Q: The target is adipose-secreted signaling protein from Aspidochirotida, possibly just one domain of it: MEESKISADVPVTPTKERRRSRTNSRVHFPEDVHDSEIKASHEYNSMIDVNLGFLQTHHVYEVQFTIQDSVKGPVTTSIDRQVIVKSVEAFPTQDGTGHDIVLTVLGHKDGIVNESFKLTSQDDPSLQVTVLLHTKVLGKDQGTPHLKDGIHVIGIEGGDDESESSDASVAME

The starting antibody Fv, numbered sequentially along each chain, is: VH: EVQLQQSGPELEKPGASVKISCMASGYTFDNSTDNWVKQSNGKSLEWIGNIITLINAVRYNQKFKDKATLTVDKSSSTAYMQLKSLTSEDSAVYYCAREEKSSDSPPGKEYWGQGTSVTVSS VL: DIVMTQSPATLSVTPGDRVSLSCRASQSIYISRHWYQQKSHESPRLLIKYGYGPGIPSRFSGSGSGSDFTLSINSVEPEDVGVYYCQNKYQMSATFGSGTKLEIK

Predicted complex (target, then binder):
Amino acid sequence: MEESKISADVPVTPTKERRRSRTNSRVHFPEDVHDSEIKASHEYNSMIDVNLGFLQTHHVYEVQFTIQDSVKGPVTTSIDRQVIVKSVEAFPTQDGTGHDIVLTVLGHKDGIVNESFKLTSQDDPSLQVTVLLHTKVLGKDQGTPHLKDGIHVIGIEGGDDESESSDASVAME
Amino acid sequence: EVQLQQSGPELEKPGASVKISCMASGYTFDNSTDNWVKQSNGKSLEWIGNIITLINAVRYNQKFKDKATLTVDKSSSTAYMQLKSLTSEDSAVYYCAREEKSSDSPPGKEYWGQGTSVTVSS
Amino acid sequence: DIVMTQSPATLSVTPGDRVSLSCRASQSIYISRHWYQQKSHESPRLLIKYGYGPGIPSRFSGSGSGSDFTLSINSVEPEDVGVYYCQNKYQMSATFGSGTKLEIK
């Protein structure tokens, strides 16, 4: 029974999209059909919520997802408080509706992480959107998460800095 | 401005080893990925492996796992690739390429060395 | 492993032509698609990263998603002669296509 993976959506509530009078009276989503994808909320008050699901401590991830946002064209990025996000790259989508996001992520402490970064238009610095990331980072003894599509391990940090790369090469088949 | 300078051409006999260097000059970031690429017959590009400098992790293309060894000397800003047990199939041009990850816009840059020709006599 | 299939192998064109270079991945590579240009006797040069190419001539553009990608040159110039490679970098794979040689008559 390895389905012990906690649903990646557990630590995330898209606060901007859950207005009290807002109701989704449509037929039920087949949630298990969509739980493998990184979901970004609609932009509301220049905020977008993104659920990364579960990650592990001491793993370096590359995280890729697309957002739909009001900032058009090239952007600068800034990380408000660097917790687990080590870099952010943002690329305008071909259709001009948003940005493709590429993150490098490394967490050292287990727990729930809510971390934000900003995209600022290069053409008009008053145009900004904030992306709020939600994830739960699991410690060594808390199981191996099922990563959402767009998230993959690019390296594993040994507990004592394994510069011989034993962790990366051993992790492969 | 970062520039990558590779060591010069190598002519070797079958069974020998060669070590190619790739020295970065200029300011470099600590969050980068140093890649190595083989180009055969002036066309075919194959990724050999990389080092992720954030955690000093080395990854190899399975095809090259028993052929190449990648290392980095941070004090000299120099990456190395050693090729062992050379055969004529190892004759190629080898490139180093550094992808720098940055939170600053624009997106991080990618730099390439000039290439190192390795010729293995038959 | 993800296989990148490029076509055509060679394009012979006249300056001013619009051309399209095709690349297909054997599975979806999400947004991890890149294009390189290599001119004769030079190192490869990153042209398009994740479908975007800041600081390159505006005549170049990348399009496509999932498994099918295109590099377009809307008005070929003589300096565009070279070989163009697509690359996949999804899931720690860094596979190149076989290349498309662009020639000018």

A: All structures and binding outcomes here are predictions from modeled interfaces, not measurements.

Q: Is predicted binding preserved, improved, or reduced following light p.Met92Thr?

A: Preserved, so the starting design stays. Light Met92, in CDR-L3, rests against target Val153 and Ile154. The shorter threonine keeps only Ile154, which suggests that reaching Val153 is dispensable.

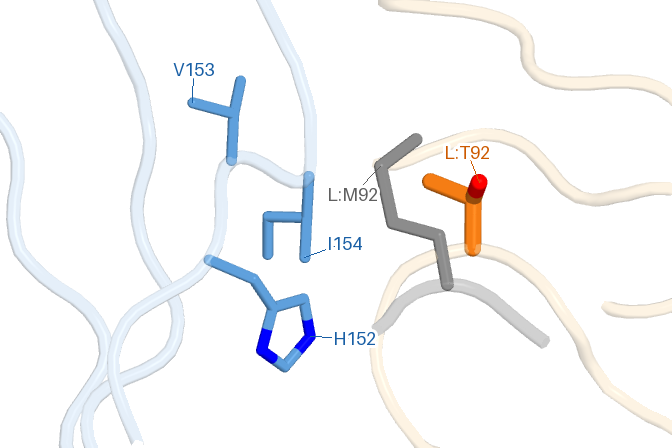
Light p.Met92Thr beside target His152, Val153 and Ile154, with the old side chain gray, the new one orange and target residues blue. Throughout, dashed lines are the polar contacts of just the one model drawn; some don't hold up in repeat predictions, and the text doesn't count them.

Q: What is the expected outcome of heavy p.Asn56Gln with heavy p.Ala57Asn?

A: Probably unchanged binding, and neither is kept. In CDR-H2, heavy position 56 makes no lasting contact either way. Heavy Ala57 grazes target Gly155, while asparagine sits against it and hydrogen-bonds to the target Ile156 backbone. That bond may merely replace one with water.

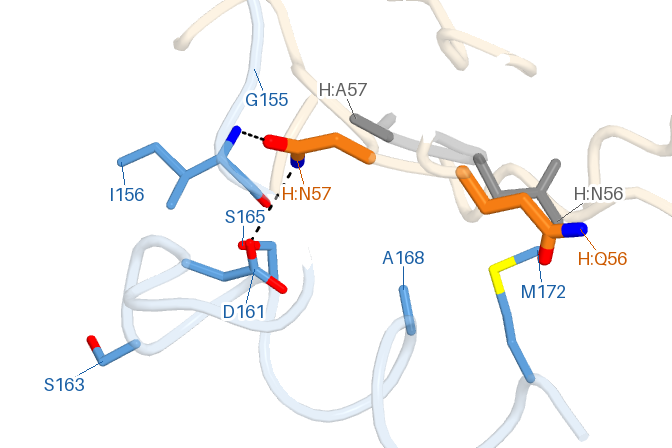
Heavy p.Asn56Gln and p.Ala57Asn near target Gly155 and Ile156.

Q: What's the predicted binding outcome of light p.Tyr52Pro?

A: A reduction, so it is dropped. Light Tyr52, in CDR-L2, lies against target Phe91 and Pro92, and proline holds neither. The broad aromatic ring probably matters for covering this nonpolar patch, though proline may also constrain the loop.

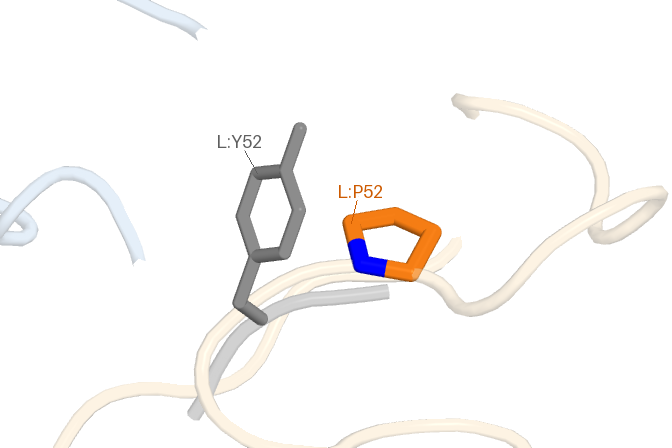
Light p.Tyr52Pro, with the old binder laid onto the new pose and no target residue close enough to draw.

Q: Could heavy p.Ala57Gln weaken the interaction?

A: Unlikely; predicted binding stays similar, and alanine remains. Glutamine extends alanine's faint touch on target Gly155 to Ile154 and Ile156, but settles against none. Heavy Ile52 also loses target Ile154. Extra polar reach seems to offer little here.

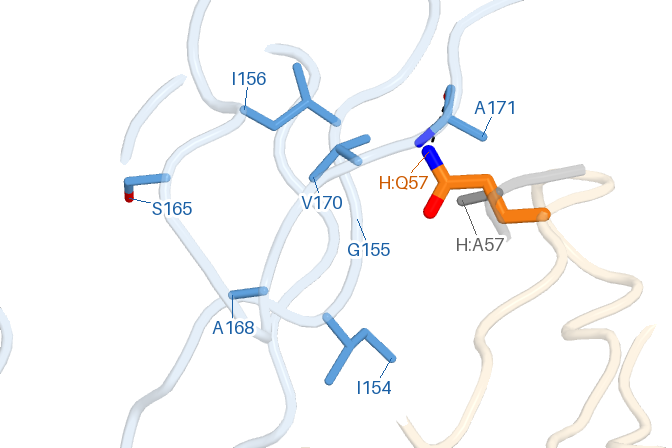
Heavy p.Ala57Gln near target Ile154, Gly155 and Ile156.

Q: Does light p.Lys49Arg preserve, improve, or reduce predicted binding?

A: It preserves it and is not adopted. Light Lys49, a framework residue, forms a salt bridge with target Glu89 and leans on Phe91. Arginine keeps only the bridge, while heavy Lys101 gains a hydrogen bond to target Thr104. Either positive side chain appears adequate.

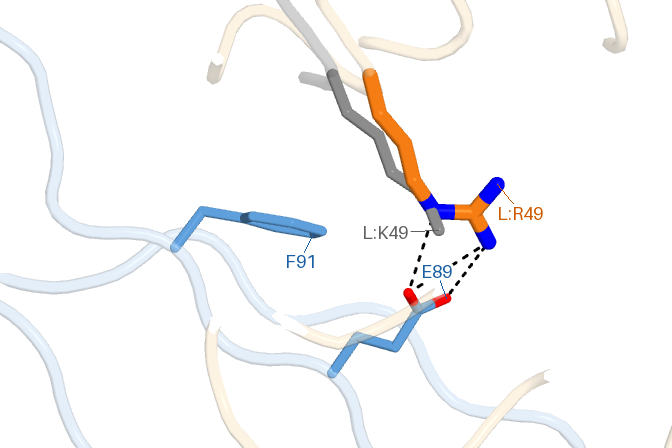
Light p.Lys49Arg with target Glu89 and Phe91.

Q: What outcome is expected from light p.Tyr30Ser?

A: Probably improved binding, making this variant the best design so far. Light Tyr30, in CDR-L1, presses against target Gln64 and Gly150, whereas serine only brushes Gln64. Elsewhere, the light Gly64 backbone gains a hydrogen bond to target Gln94. Removing the ring may let the light chain settle better, but the local contacts don't explain the gain.

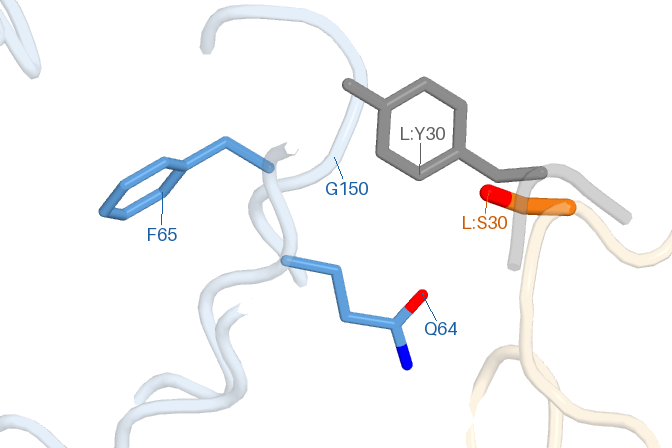
Light p.Tyr30Ser near target Gln64, Phe65 and Gly150.

Q: With light Ser30 in place, what's the predicted outcome of heavy p.Ile55Phe?

A: A reduction, so isoleucine stays. Heavy Ile55, in CDR-H2, contacts target Val60, Gly155, Ile156 and Glu157. Phenylalanine keeps Val60 but trades the rest for target Lys86 and Leu106, both of which heavy Leu54 loses as the pose shifts. The larger ring seems to displace its neighbor.

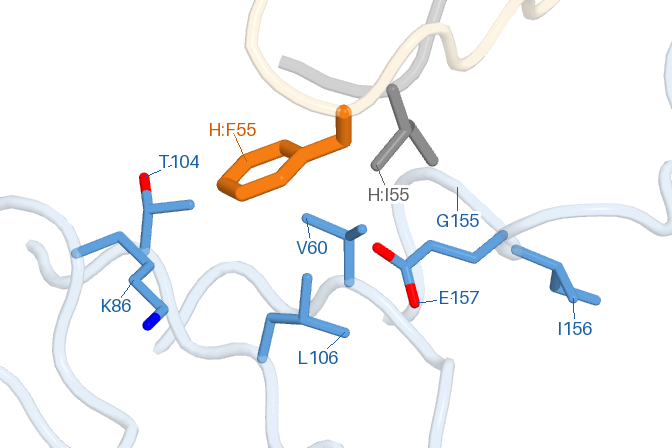
Heavy p.Ile55Phe among target Val60, Lys86, Leu106 and Gly155 to Glu157.

Q: Could heavy p.Asp104Ser weaken binding?

A: Unlikely; it should stay similar in the model, and aspartate is retained. Heavy Asp104, in CDR-H3, hydrogen-bonds to the target Ile79 backbone, while serine just skims target Thr77. A new bond from heavy Arg59 to the target Val153 backbone may compensate.

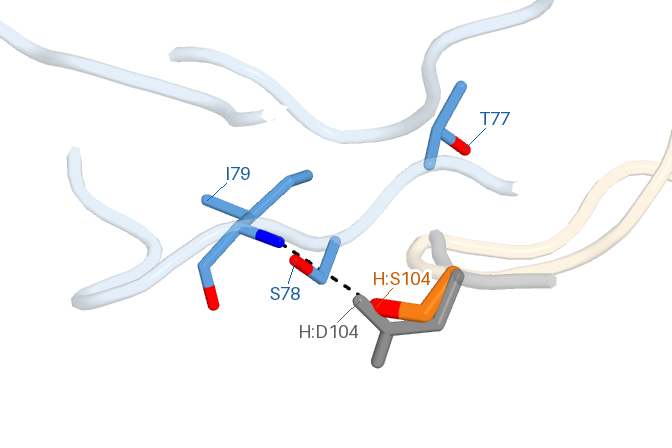
Heavy p.Asp104Ser beside target Thr77, Ser78 and Ile79.

Q: Is modeled binding preserved, improved, or reduced after heavy p.Ala57Ile?

A: Improved, and this becomes the best design so far. Where alanine hardly reaches target Gly155, isoleucine nestles against Val60 and Glu157. The pose shifts: heavy Asn31 bonds to the target Lys86 backbone, heavy Ile55 takes over target Leu106 from heavy Leu54, and heavy Ile52 leaves target Ile154. Since the asparagine and glutamine variants brought no gain, branched nonpolar bulk probably suits the surface around target Val60.

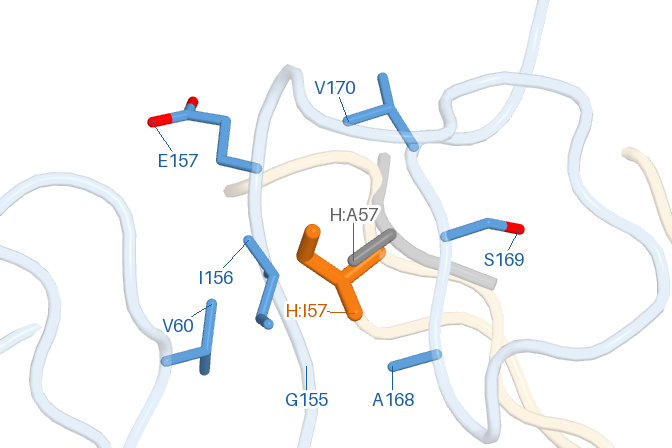
Heavy p.Ala57Ile near target Val60, Gly155 and Glu157, with the old binder laid onto the new pose.

Q: Carrying heavy Ile57 forward, what is the expected outcome of heavy p.Thr53Leu?

A: Probably diminished binding, so it is discarded. Neither residue at this CDR-H2 position holds the target, yet the pose moves. Heavy Asn31 loses target Lys86 and heavy Ile55 loses target Leu106, although heavy Ser103 gains target Thr77. The effect looks indirect, perhaps through loop shape.

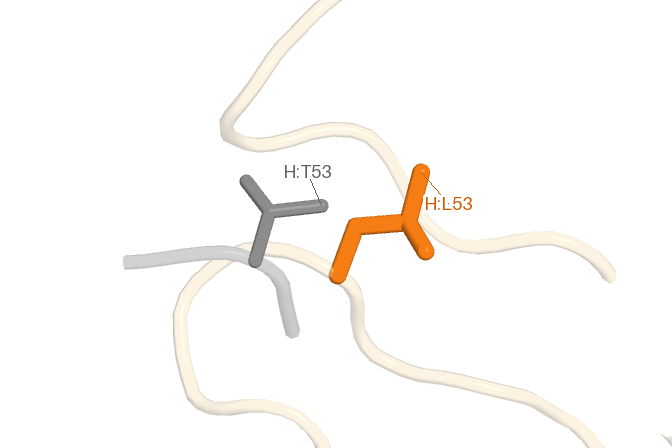
Heavy p.Thr53Leu, with no target residue close enough to draw.

Q: What's the predicted outcome of heavy p.Asp104Ser on this background?

A: A large reduction, and aspartate stays. Heavy Asp104 now pairs backbone to backbone with target Thr77. Serine makes no stable contact, the pose shifts, and heavy Ser103 loses its bond to the target Ile79 backbone. Aspartate may support the loop shape needed for this pairing, which would explain why the same edit was neutral in the earlier pose.

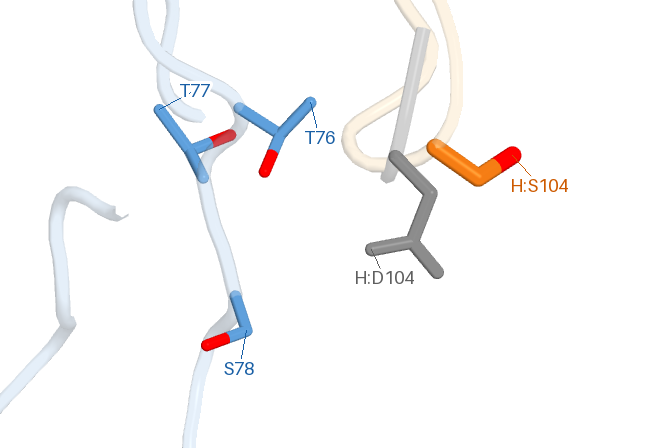
Heavy p.Asp104Ser beside target Thr76, Thr77 and Ser78.

Q: Could light p.Ser32Lys weaken the interaction?

A: Yes, the prediction is much weaker binding, so it is set aside. Light Ser32, in CDR-L1, lightly touches target Gln64. Lysine forms a salt bridge with target Glu62, but heavy Lys101 loses its bridge to target Glu89, and heavy Ile55 loses target Leu106. The added bulk and charge may disturb a more valuable pairing.

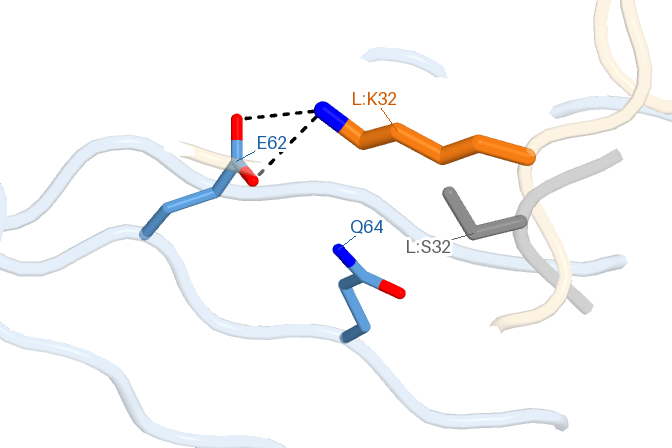
Light p.Ser32Lys with target Glu62 and Gln64.

Q: Is predicted binding preserved, improved, or reduced with light p.Lys89Arg?

A: Preserved, and lysine is kept. At this CDR-L3 position, both residues only graze target Glu62, so the swap retains the charge without forming a salt bridge. Heavy Pro106 picks up target Gln122, with no evident benefit.

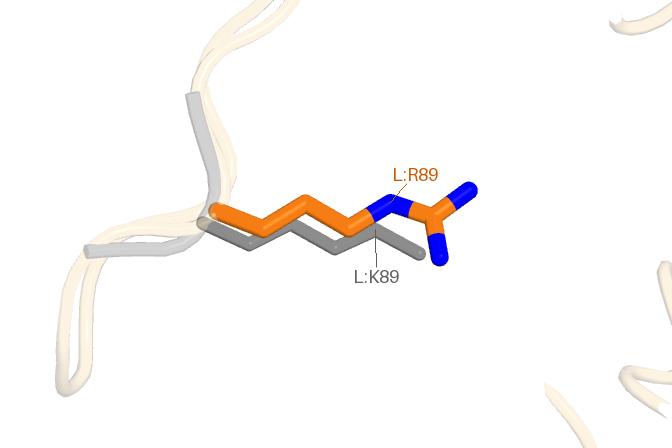
Light p.Lys89Arg, with no target residue close enough to draw.

Q: What is the expected outcome of heavy p.Asn56Asp with light p.Met92Val?

A: Probably diminished binding, so the pair is dropped. Heavy position 56 still has no lasting contact. Light Met92 rests against target Val153, Ile154 and Asp167, whereas valine just skirts His152 and Val153. Despite gains elsewhere, heavy Asn31 loses target Lys86 and heavy Ile55 loses target Leu106. Added negative charge near an acidic target or lost packing could be responsible; this variant cannot separate them.

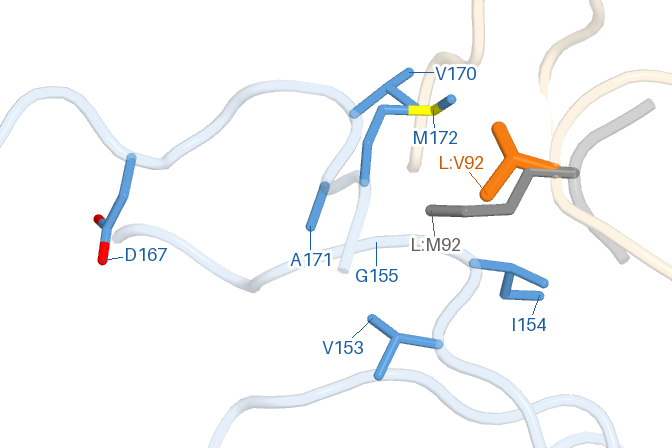
Light p.Met92Val near target Val153, Ile154 and Asp167.

Q: What's the predicted outcome of heavy p.Pro107Ser with light p.Met92Val?

A: An improvement, and both edits enter the best design so far. Heavy Pro107, in CDR-H3, sits against target Ala90 and Phe91. Serine contacts Glu89 and Phe91 and hydrogen-bonds to the Ala90 backbone, using a donor capacity that proline lacks. Light Val92 keeps target Ile154 while giving up methionine's Val153 and Asp167. The new bond plausibly helps, but neither edit is tested alone.

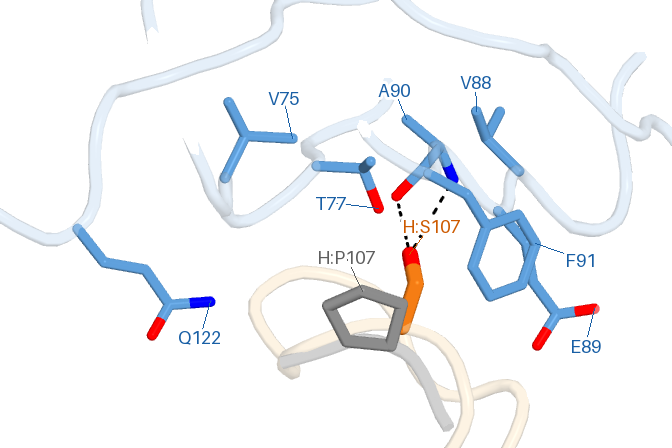
Heavy p.Pro107Ser beside target Glu89, Ala90 and Phe91.

Q: Could heavy p.Pro106Gly with light p.Tyr90His weaken binding?

A: Yes, predicted binding falls sharply, and neither is kept. Heavy Pro106 rests on target Thr76; glycine instead pairs with the target Ala90 backbone. Light Tyr90 lies against target His152, which histidine scarcely reaches. The pose shifts, with heavy Asn31 and Ile55 both losing target Lys86. A looser CDR-H3, a smaller CDR-L3 ring or both may be responsible.

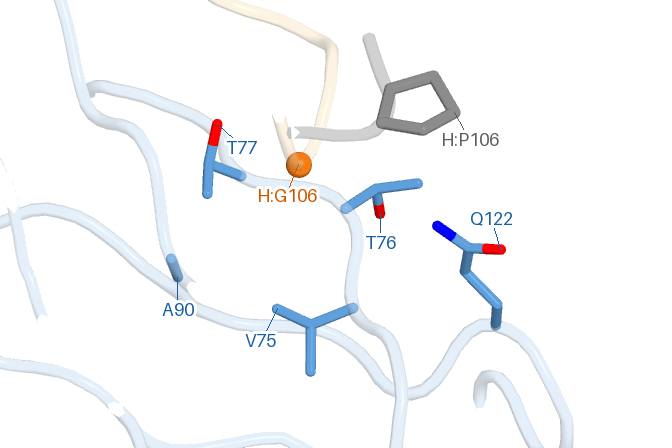
Heavy p.Pro106Gly near target Thr76 and Ala90.

Q: Which design is best overall?

A: The one combining light p.Tyr30Ser and p.Met92Val with heavy p.Ala57Ile and p.Pro107Ser. It has a confidently modeled interface and is predicted to bind far better than the start: VH: EVQLQQSGPELEKPGASVKISCMASGYTFDNSTDNWVKQSNGKSLEWIGNIITLINIVRYNQKFKDKATLTVDKSSSTAYMQLKSLTSEDSAVYYCAREEKSSDSPSGKEYWGQGTSVTVSS VL: DIVMTQSPATLSVTPGDRVSLSCRASQSISISRHWYQQKSHESPRLLIKYGYGPGIPSRFSGSGSGSDFTLSINSVEPEDVGVYYCQNKYQVSATFGSGTKLEIK

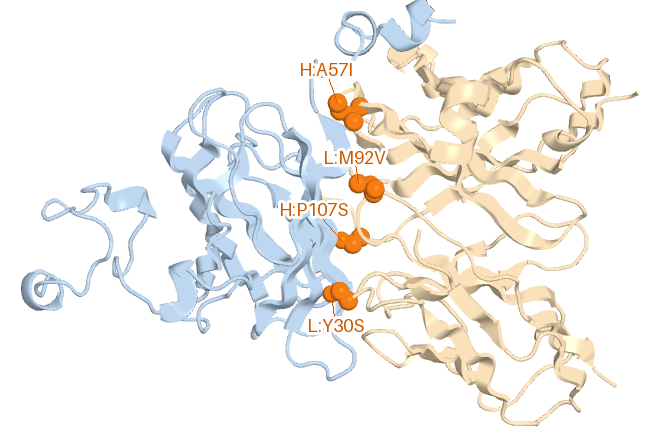
The final complex, with the target pale blue, the binder pale orange and side chains that differ from the start as orange spheres.

Q: What does this target want from a binder?

A: The predictions favor branched nonpolar side chains at heavy 55 and 57 against target Val60, and an aromatic at light 52, alongside light Tyr50, over target Phe91. Target Glu89 pairs with positive charges at heavy 101 and light 49. The target's exposed backbone takes hydrogen bonds from heavy Asn31, Ser103, Asp104 and Ser107. Small residues suit light 30 and 32, while light 92 can be shortened and still reach target Ile154.

The predictions disfavor phenylalanine at heavy 55, leucine at heavy 53, proline at light 52, lysine at light 32 and, in the final pose, serine at heavy 104. They also argue against replacing heavy Pro106 and light Tyr90 together with glycine and histidine, or gaining one contact at the expense of established ones.